# Substitutions in a minibinder against a UspA domain-containing protein

The target was a UspA domain-containing protein from Clostridium cylindrosporum DSM 605.

Target sequence: MKIKNILIPLDDSERTLESINTTKVLFDKDKAAIKLLHIVDNYDVRGIDARNPNTASDLSKDVLDKGESLLNGYNVEKIAVLGSHSSVVTDILKTIDSNEVDLVIMTKTGKGLFDKYIVGSVTSHILKRSPVPVMIIP

Starting binder, the initial running best: MIFKFSDKDGKIKELEIDKDGTIEVKKGGNKLRLKATENHLKVDIESDKKKLDFILRIARRRNEDFSDMIIEIVEKLLKKVES

Here is the predicted structure of the unmutated complex.
């Protein structure tokens, strides 16, 4: 039986945690390896020392630890990325390629509080460009 | 593409993508609706306590077979509705 490598991009909104709830319904602990991803969307790290090798981990700690706490018993890897001068979409796609991801589970909108019925620009680009299936939580 | 699923009683159900296919299962106040279109599987679950819906886009750009994952997801959902 093949274990599924599942990528779950998170931001600091409660909405993105719904992807974790769906994952737990659909995939048993012994059939999934969960990769939680947080991208710090500010490559200009004004006031933050980007030379510190732990800067991404420090900035992502609260988001990733919260997601991990909801996944007791799962194989979980936490991935923190300082956003590059390229887009968040590019960073997600690179993560898919370098981690042998089988499935992406993400919400329809991330940070837009007022656009519940509109697919976020990151999500729409991932839907167009992902080399693997993408599950969208409305 | 055609996906074949087993319910908890071993009955085979089929869902054909590329032709509008809908599977609807109701049991004990629970409802599962699966609708396939060309590149998407839409899932709706209604129950007294919890709603689960999502859209799964099927990536056909790689020479990989994702049908086993889709079958596993649908079989899991059928078992939850029928239990």
């Amino acid at each position: 039986m093949k274990i599924k490598n599942i990528l779950i991009p998170l931001d600091d909104s409660e909405r993105t945690l719904e992807s974790i709830n769906t994952t737990k319904v659909l995939f048993d602990k012994d059939k999934a390896a969960i990769k939680l991803l947080h991208i710090v969307d500010n490559y200009d790290v004004r006031g933050i020392d980007a030379r510190n090798p732990n800067t991404a981990s420090d900035l992502s700690k609260d988001v990733l630890d919260k997601g991990e706490s909801l996944l007791n018993g799962y194989n979980v890897e936490k991935i923190a990325v300082l956003g590059s001068h390229s887009s968040v979409v590019t960073d997600i796609l690179k993560t898919i390629d370098s981690n042998e991801v089988d499935l992406v589970i993400m919400t329809k909108t991330g940070k837009g509080l007022f656009d519940k019925y509109i697919v976020g620009s990151v999500t729409s680009h991932i839907l167009k460009r992902s080399p693997v299936p993408v599950m969208i939580i409305p | 593409m055609i996906f074949k699923f087993s319910d908890k009683d071993g009955k085979i159900k089929e869902l054909e993508i590329d032709k509008d296919g809908t599977i609807e299962v109701k049991k004990g106040g629970n409802k599962l609706r699966l609708k396939a279109t060309e590149n998407h599987l839409k899932v709706d679950i209604e129950s007294d306590k919890k709603k689960l819906d999502f859209i799964l886009r099927i990536a056909r750009r790689r020479n990989e077979d994702f049908s086993d994952m889709i079958i596993e997801i649908v079989e899991k959902l059928l078992k939850k509705v029928e239990s």

All structures and outcomes here were computed, and none was measured by experiment.

## The binder's interface strand and adjoining loop

The first mutant changed the binder's Leu56 to Glu and Ala59 to Gly, and was predicted to be far worse than the running best. Leu56 had rested on the target's Met135, and Ala59 on its Val132 and Pro133. The mutant could not be placed reliably on the target. A charge facing nonpolar surface and a more flexible loop were both plausible causes.

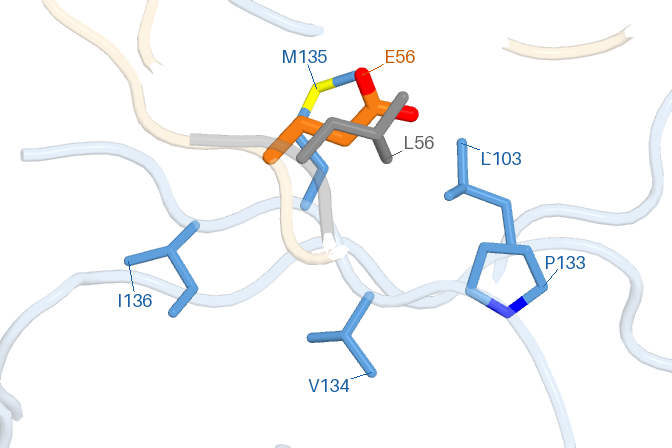
Leu56 to Glu near the target's Pro133, Met135 and Ile136, with the old side chain gray, the new one orange and target residues blue. The close-ups each come from a single predicted structure, whose polar contacts are dashed; the text goes by what most predictions agree on, which may be fewer bonds.

Scoring placed the next mutant, Arg57 to Leu with Ala59 to Met, below the running best. The binder's Arg57 had lain against the target's Leu127, hydrogen bonded to that residue's backbone and paired backbone to backbone with Val134. No dependable binding arrangement emerged. Leucine cannot make a side-chain hydrogen bond, and methionine may have crowded the loop, but their effects could not be separated.

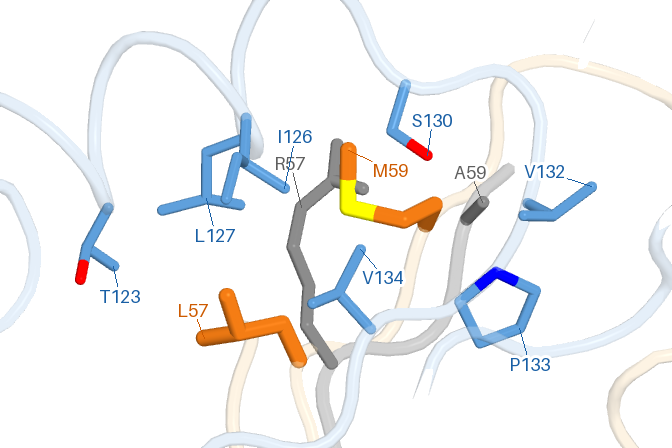
Arg57 to Leu and Ala59 to Met near the target's Leu127, Val132, Pro133 and Val134.

With Ala59 to Pro and Asp68 to Glu, the binder was predicted to bind better. Pro59 kept alanine's contacts with the target's Val132 and Pro133 and added Pro131, while Glu68, in the binder's helix, lost aspartate's salt bridge to the target's Lys4. Proline's ring may have stiffened the loop and suited this nonpolar patch, although it was not tested alone. Both substitutions entered the running best.

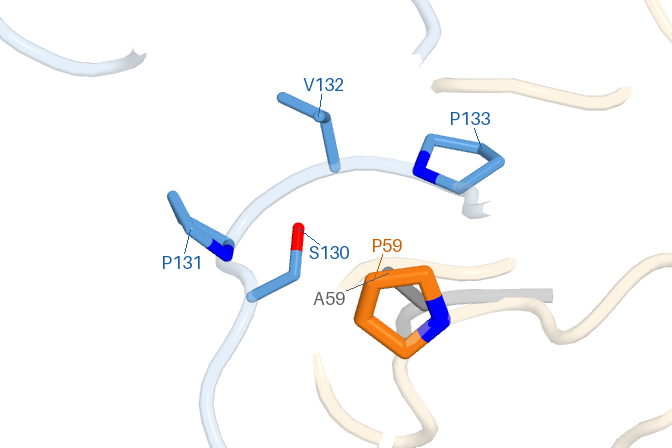
Ala59 to Pro beside the target's Pro131, Val132 and Pro133.

## The helix and the strand's backbone pairing

Met69 to Val, in the binder's helix, was a predicted regression from the running best. Methionine had reached the target's Lys4, Leu103 and Pro133, whereas valine touched only Ile3. The binder also lost Arg57's hydrogen bond to target Leu127 and Ile73's contact with target Phe27. The shorter side chain apparently filled this site less well in this design.

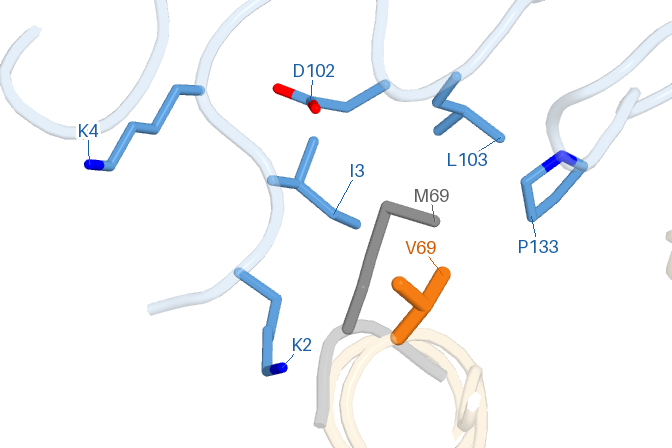
Met69 to Val among the target's Ile3, Lys4, Leu103 and Pro133.

Relative to the running best, Ile55 to Leu left the predicted association essentially unchanged and was not kept. Both residues made a backbone hydrogen bond with the target's Ile136. Such pairing between strands uses main-chain atoms, which probably explained why a similar side chain served equally well.

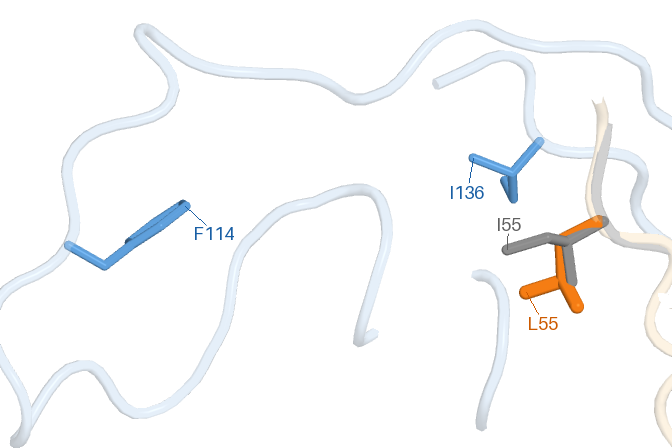
Ile55 to Leu near the target's Phe114 and Ile136.

Arg60 to Lys was computed to be about equivalent to the running best, which stayed in place. This substitution in the binder's loop preserved the positive charge, and neither residue made lasting contact with the target.

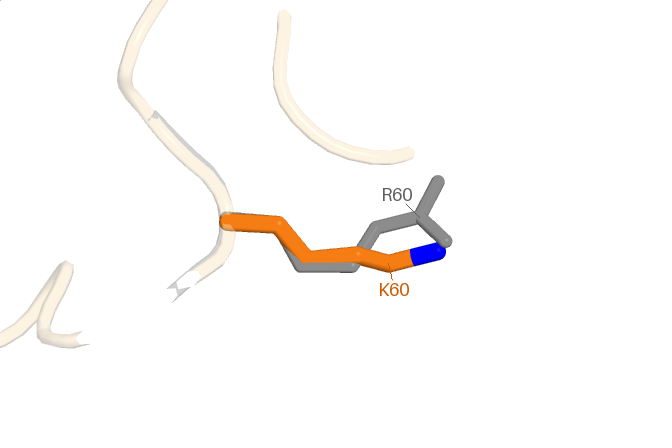
Arg60 to Lys, with no target residue near enough to draw.

Scoring put Phe54 to Tyr with Arg57 to Ile below the running best. Phe54 had sat against the target's Leu26 and Met135; tyrosine kept Met135 but traded Leu26 for Thr22, Ile137 and Pro138. Ile57 still touched target Leu127 and paired with Val134, but lacked arginine's hydrogen bond to Leu127. The binder shifted, gaining some helix contacts while its Leu52, Phe66 and Met69 left the target's Thr22, Val132 and Leu103, respectively. Either substitution could have disturbed the fit.

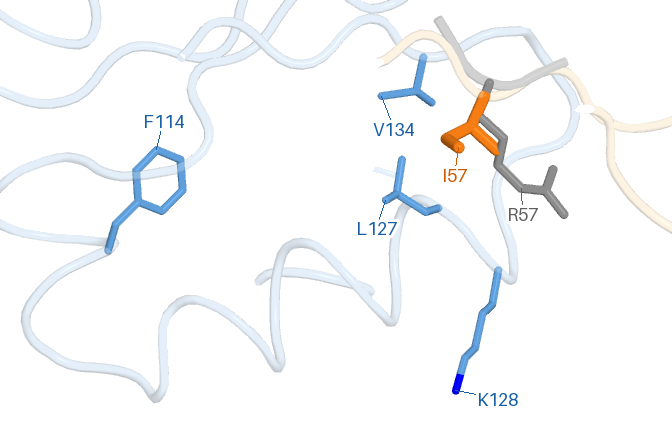
Arg57 to Ile near the target's Phe114, Leu127, Lys128 and Val134.

The mutant combining Leu56 to Glu with Met69 to Ser was expected to bind far worse, and it had no reliable position on the target. Leu56 had covered the target's Met135, and Met69 its Lys4, Leu103 and Pro133. Both nonpolar side chains became polar, which probably suited this surface poorly. Glu56 had now appeared twice with the same outcome, though never alone.

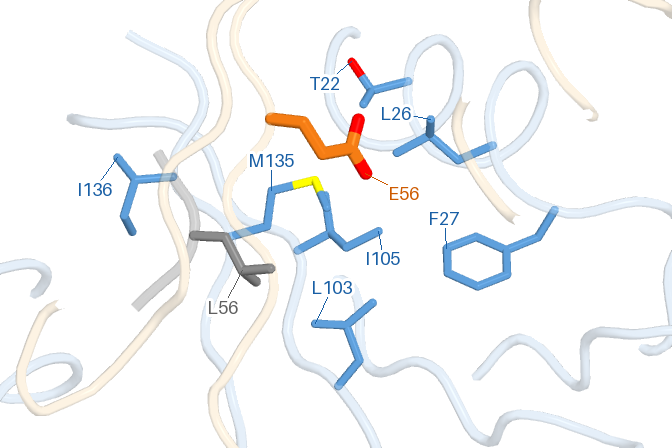
Leu56 to Glu near the target's Leu26, Phe27, Leu103 and Met135, with the mutant laid onto the earlier design's pose.

## The margins of the interface

Ile45 to Met was a predicted improvement and became the running best. This position lay in a neighboring strand of the binder, and neither side chain touched the target consistently, so the contacts did not explain the gain.

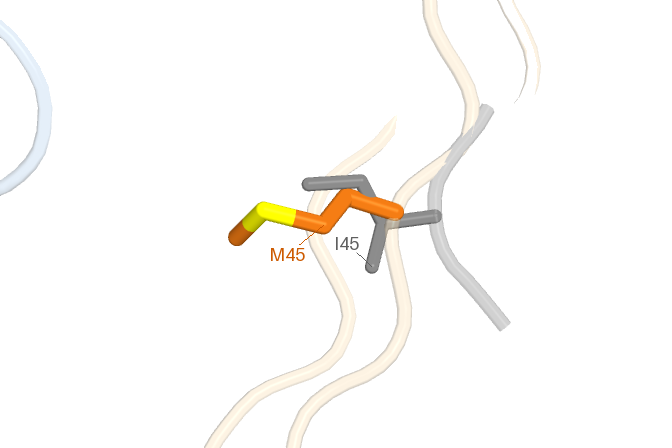
Ile45 to Met, with no target residue within drawing range.

Relative to the running best, Asp53 to Gln with Glu72 to Asp made little difference to the predicted association, and neither was kept. On the binder's strand, Asp53 had only grazed the target's Ile137 and Pro138, whereas glutamine settled against Pro138. In the helix, the shorter Asp72 lost glutamate's salt bridge to the target's Lys4. The changes may have offset each other, or both may have mattered little.

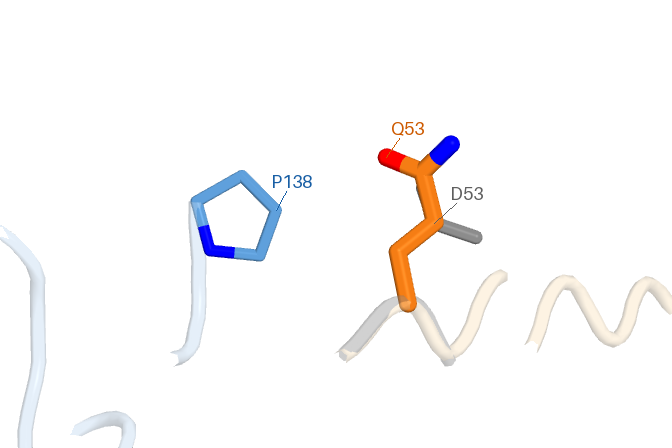
Asp53 to Gln beside the target's Pro138.

## The nonpolar faces of helix, loop and strand

Phe66 to Ile with Leu77 to Tyr, both in the binder's helix, was computed to be far worse than the running best. Phe66 had covered the target's Val132 and Pro133; isoleucine kept Pro133 but otherwise met Lys4 and Asp102. Leu77 had touched the target's Leu26, while tyrosine found no steady partner. Despite new contacts elsewhere, the binder's Met69 left target Leu103 and Pro133, and Glu72 lost its salt bridge. The altered shapes probably unsettled the helix's fit.

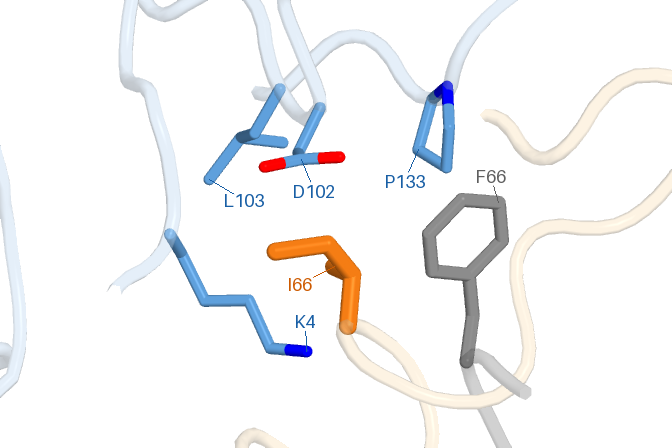
Phe66 to Ile near the target's Lys4, Asp102, Leu103 and Pro133, with the old binder laid onto the new pose.

Scoring placed Pro59 to Gln with Met69 to Phe far below the running best. Gln59 exchanged proline's packing along the target's Pro131, Val132 and Pro133 for a hydrogen bond to the backbone of Ser130. Phe69 kept target Leu103 and reached Ile3 and Phe27, but gave up Lys4 and Pro133. The binder's Glu72 salt bridge and Ile73 contact with Phe27 also disappeared. Both substitutions withdrew packing from Pro133, a possible reason for the drop.

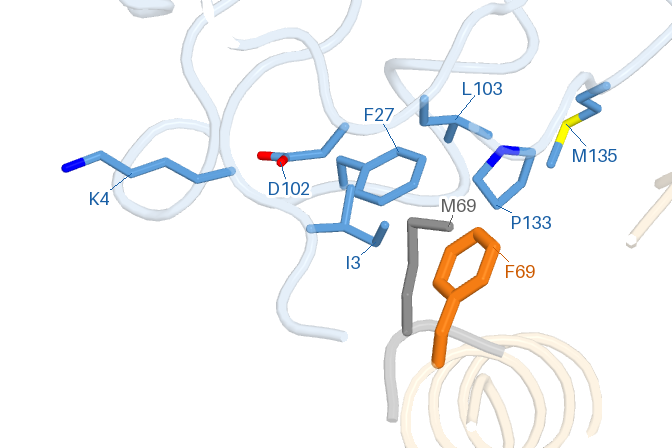
Met69 to Phe among the target's Ile3, Lys4, Phe27, Leu103 and Pro133.

With Phe54 to Gln and Pro59 to Ile, predicted binding was far worse, and no trustworthy complex was obtained. The binder lost the aromatic ring that had rested on the target's Leu26 and Met135, along with the proline that had followed Pro131 to Pro133. A polar amide on a nonpolar patch, a reshaped loop or both could have been responsible.

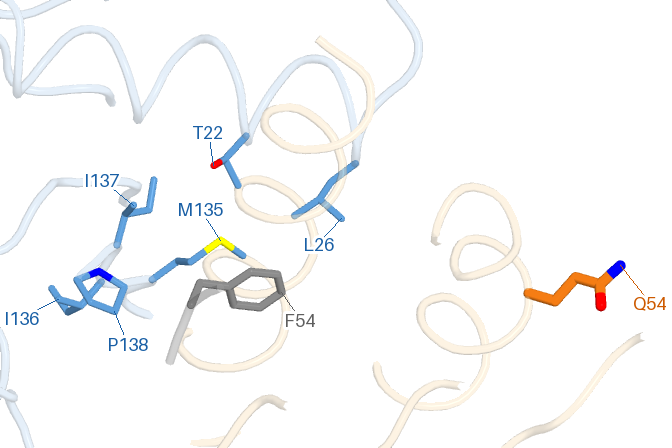
Phe54 to Gln near the target's Thr22, Leu26 and Met135, with the mutant laid onto the earlier design's pose.

## Along the strand and across to the helix

Asp53 to Trp with Lys76 to Ile amounted to no appreciable predicted change, so the running best stood. Trp53 lay against the target's Pro138, which aspartate had scarcely reached. Ile76 kept lysine's contact with target Leu26 and added Phe27, but could not form its salt bridge to Asp28. The binder's Met69 and Ile73 picked up target Ile3, and Lys80 hydrogen bonded to the backbone of Val25, while contacts with Lys4 and Ile73's contact with Phe27 were lost. Gains and losses seemed to balance.

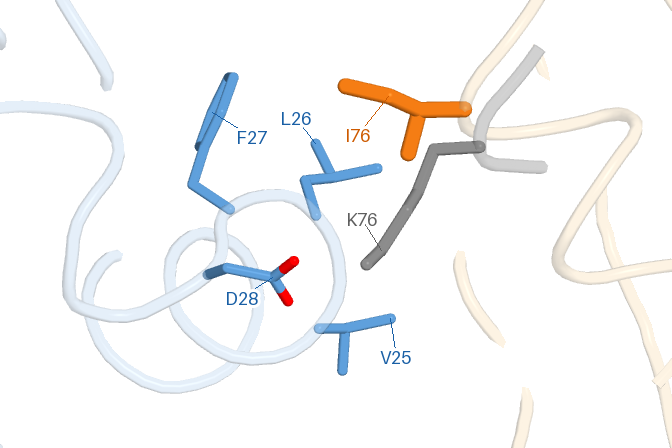
Lys76 to Ile beside the target's Val25, Leu26, Phe27 and Asp28.

Relative to the running best, Gly29 to Asn with Arg57 to Ser strengthened the predicted association, and both were carried forward. The binder's loop position 29 had no stable target contact before or after. Ser57 kept the backbone pairing with the target's Val134 but lost arginine's contacts with Leu127. The contacts did not account for the gain, but they showed that arginine was dispensable here. Its loss was therefore an uncertain explanation for the earlier Leu57 and Ile57 mutants.

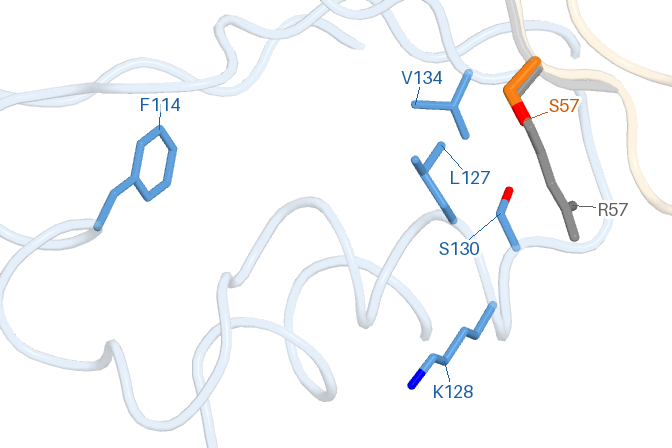
Arg57 to Ser near the target's Leu127, Ser130 and Val134.

Ile55 to Leu with Met69 to Val was computed to be roughly equivalent to the running best and was not adopted. Leu55 preserved the backbone bond to the target's Ile136. Val69 lost methionine's contacts with target Lys4, Asp102 and Leu103, but held Pro133 and added Ile3. The binder's Leu52 gained target Val25 and Leu26, and Glu72 hydrogen bonded to Ile3's backbone, while the salt bridges from Glu72 and Lys76 and the Ile73 contact with Phe27 disappeared. Valine had cost more earlier, when it missed Pro133, so its effect apparently depended on the surrounding sequence.

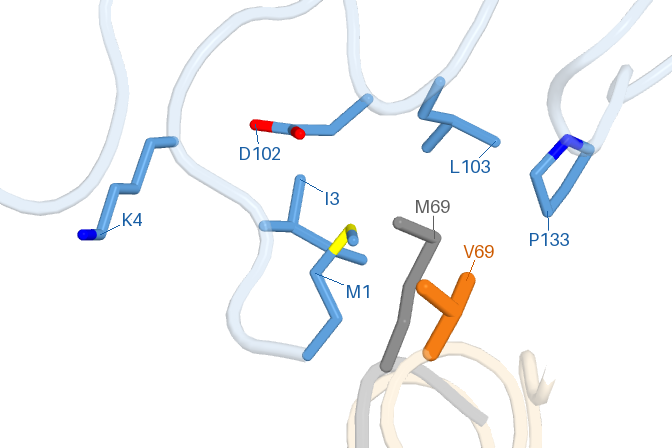
Met69 to Val near the target's Ile3, Lys4, Asp102, Leu103 and Pro133.

## The complete interface

The best design overall carried Gly29 to Asn, Ile45 to Met, Arg57 to Ser, Ala59 to Pro and Asp68 to Glu. It was predicted to bind far better than the starting binder, with a confidently modelled interface.

Final sequence: MIFKFSDKDGKIKELEIDKDGTIEVKKGNNKLRLKATENHLKVDMESDKKKLDFILSIPRRRNEDFSEMIIEIVEKLLKKVES

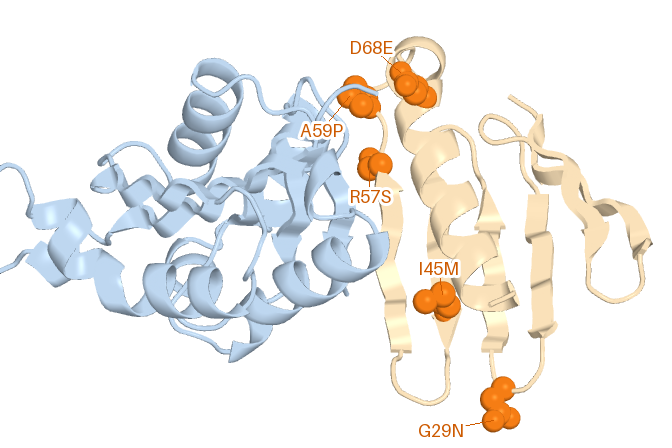
The final complex, with the target pale blue, the binder pale orange and side chains that differ from the start as orange spheres.

Against this target, the predictions favored a binder strand paired through the backbone of positions 55 and 57 with the target's Ile136 and Val134. Isoleucine or leucine served at 55, and a small serine sufficed at 57. Nonpolar side chains flanked this pairing: the binder's Phe54 and Leu56 on target Met135, and its Pro59 and Phe66 around target Pro133. In the binder's helix, flexible Met69 reached target Leu103 and Pro133, while Ile73 and Leu77 covered Leu26.

The margins were more forgiving. Binder position 53 accepted very different side chains, and salt bridges to the target's Lys4 and Asp28 could be traded away without a net predicted loss. The predictions argued against charged or polar residues at binder positions 54, 56 and 69, and against replacing Pro59 or reshaping Phe66 and Leu77, although those warnings all came from paired substitutions.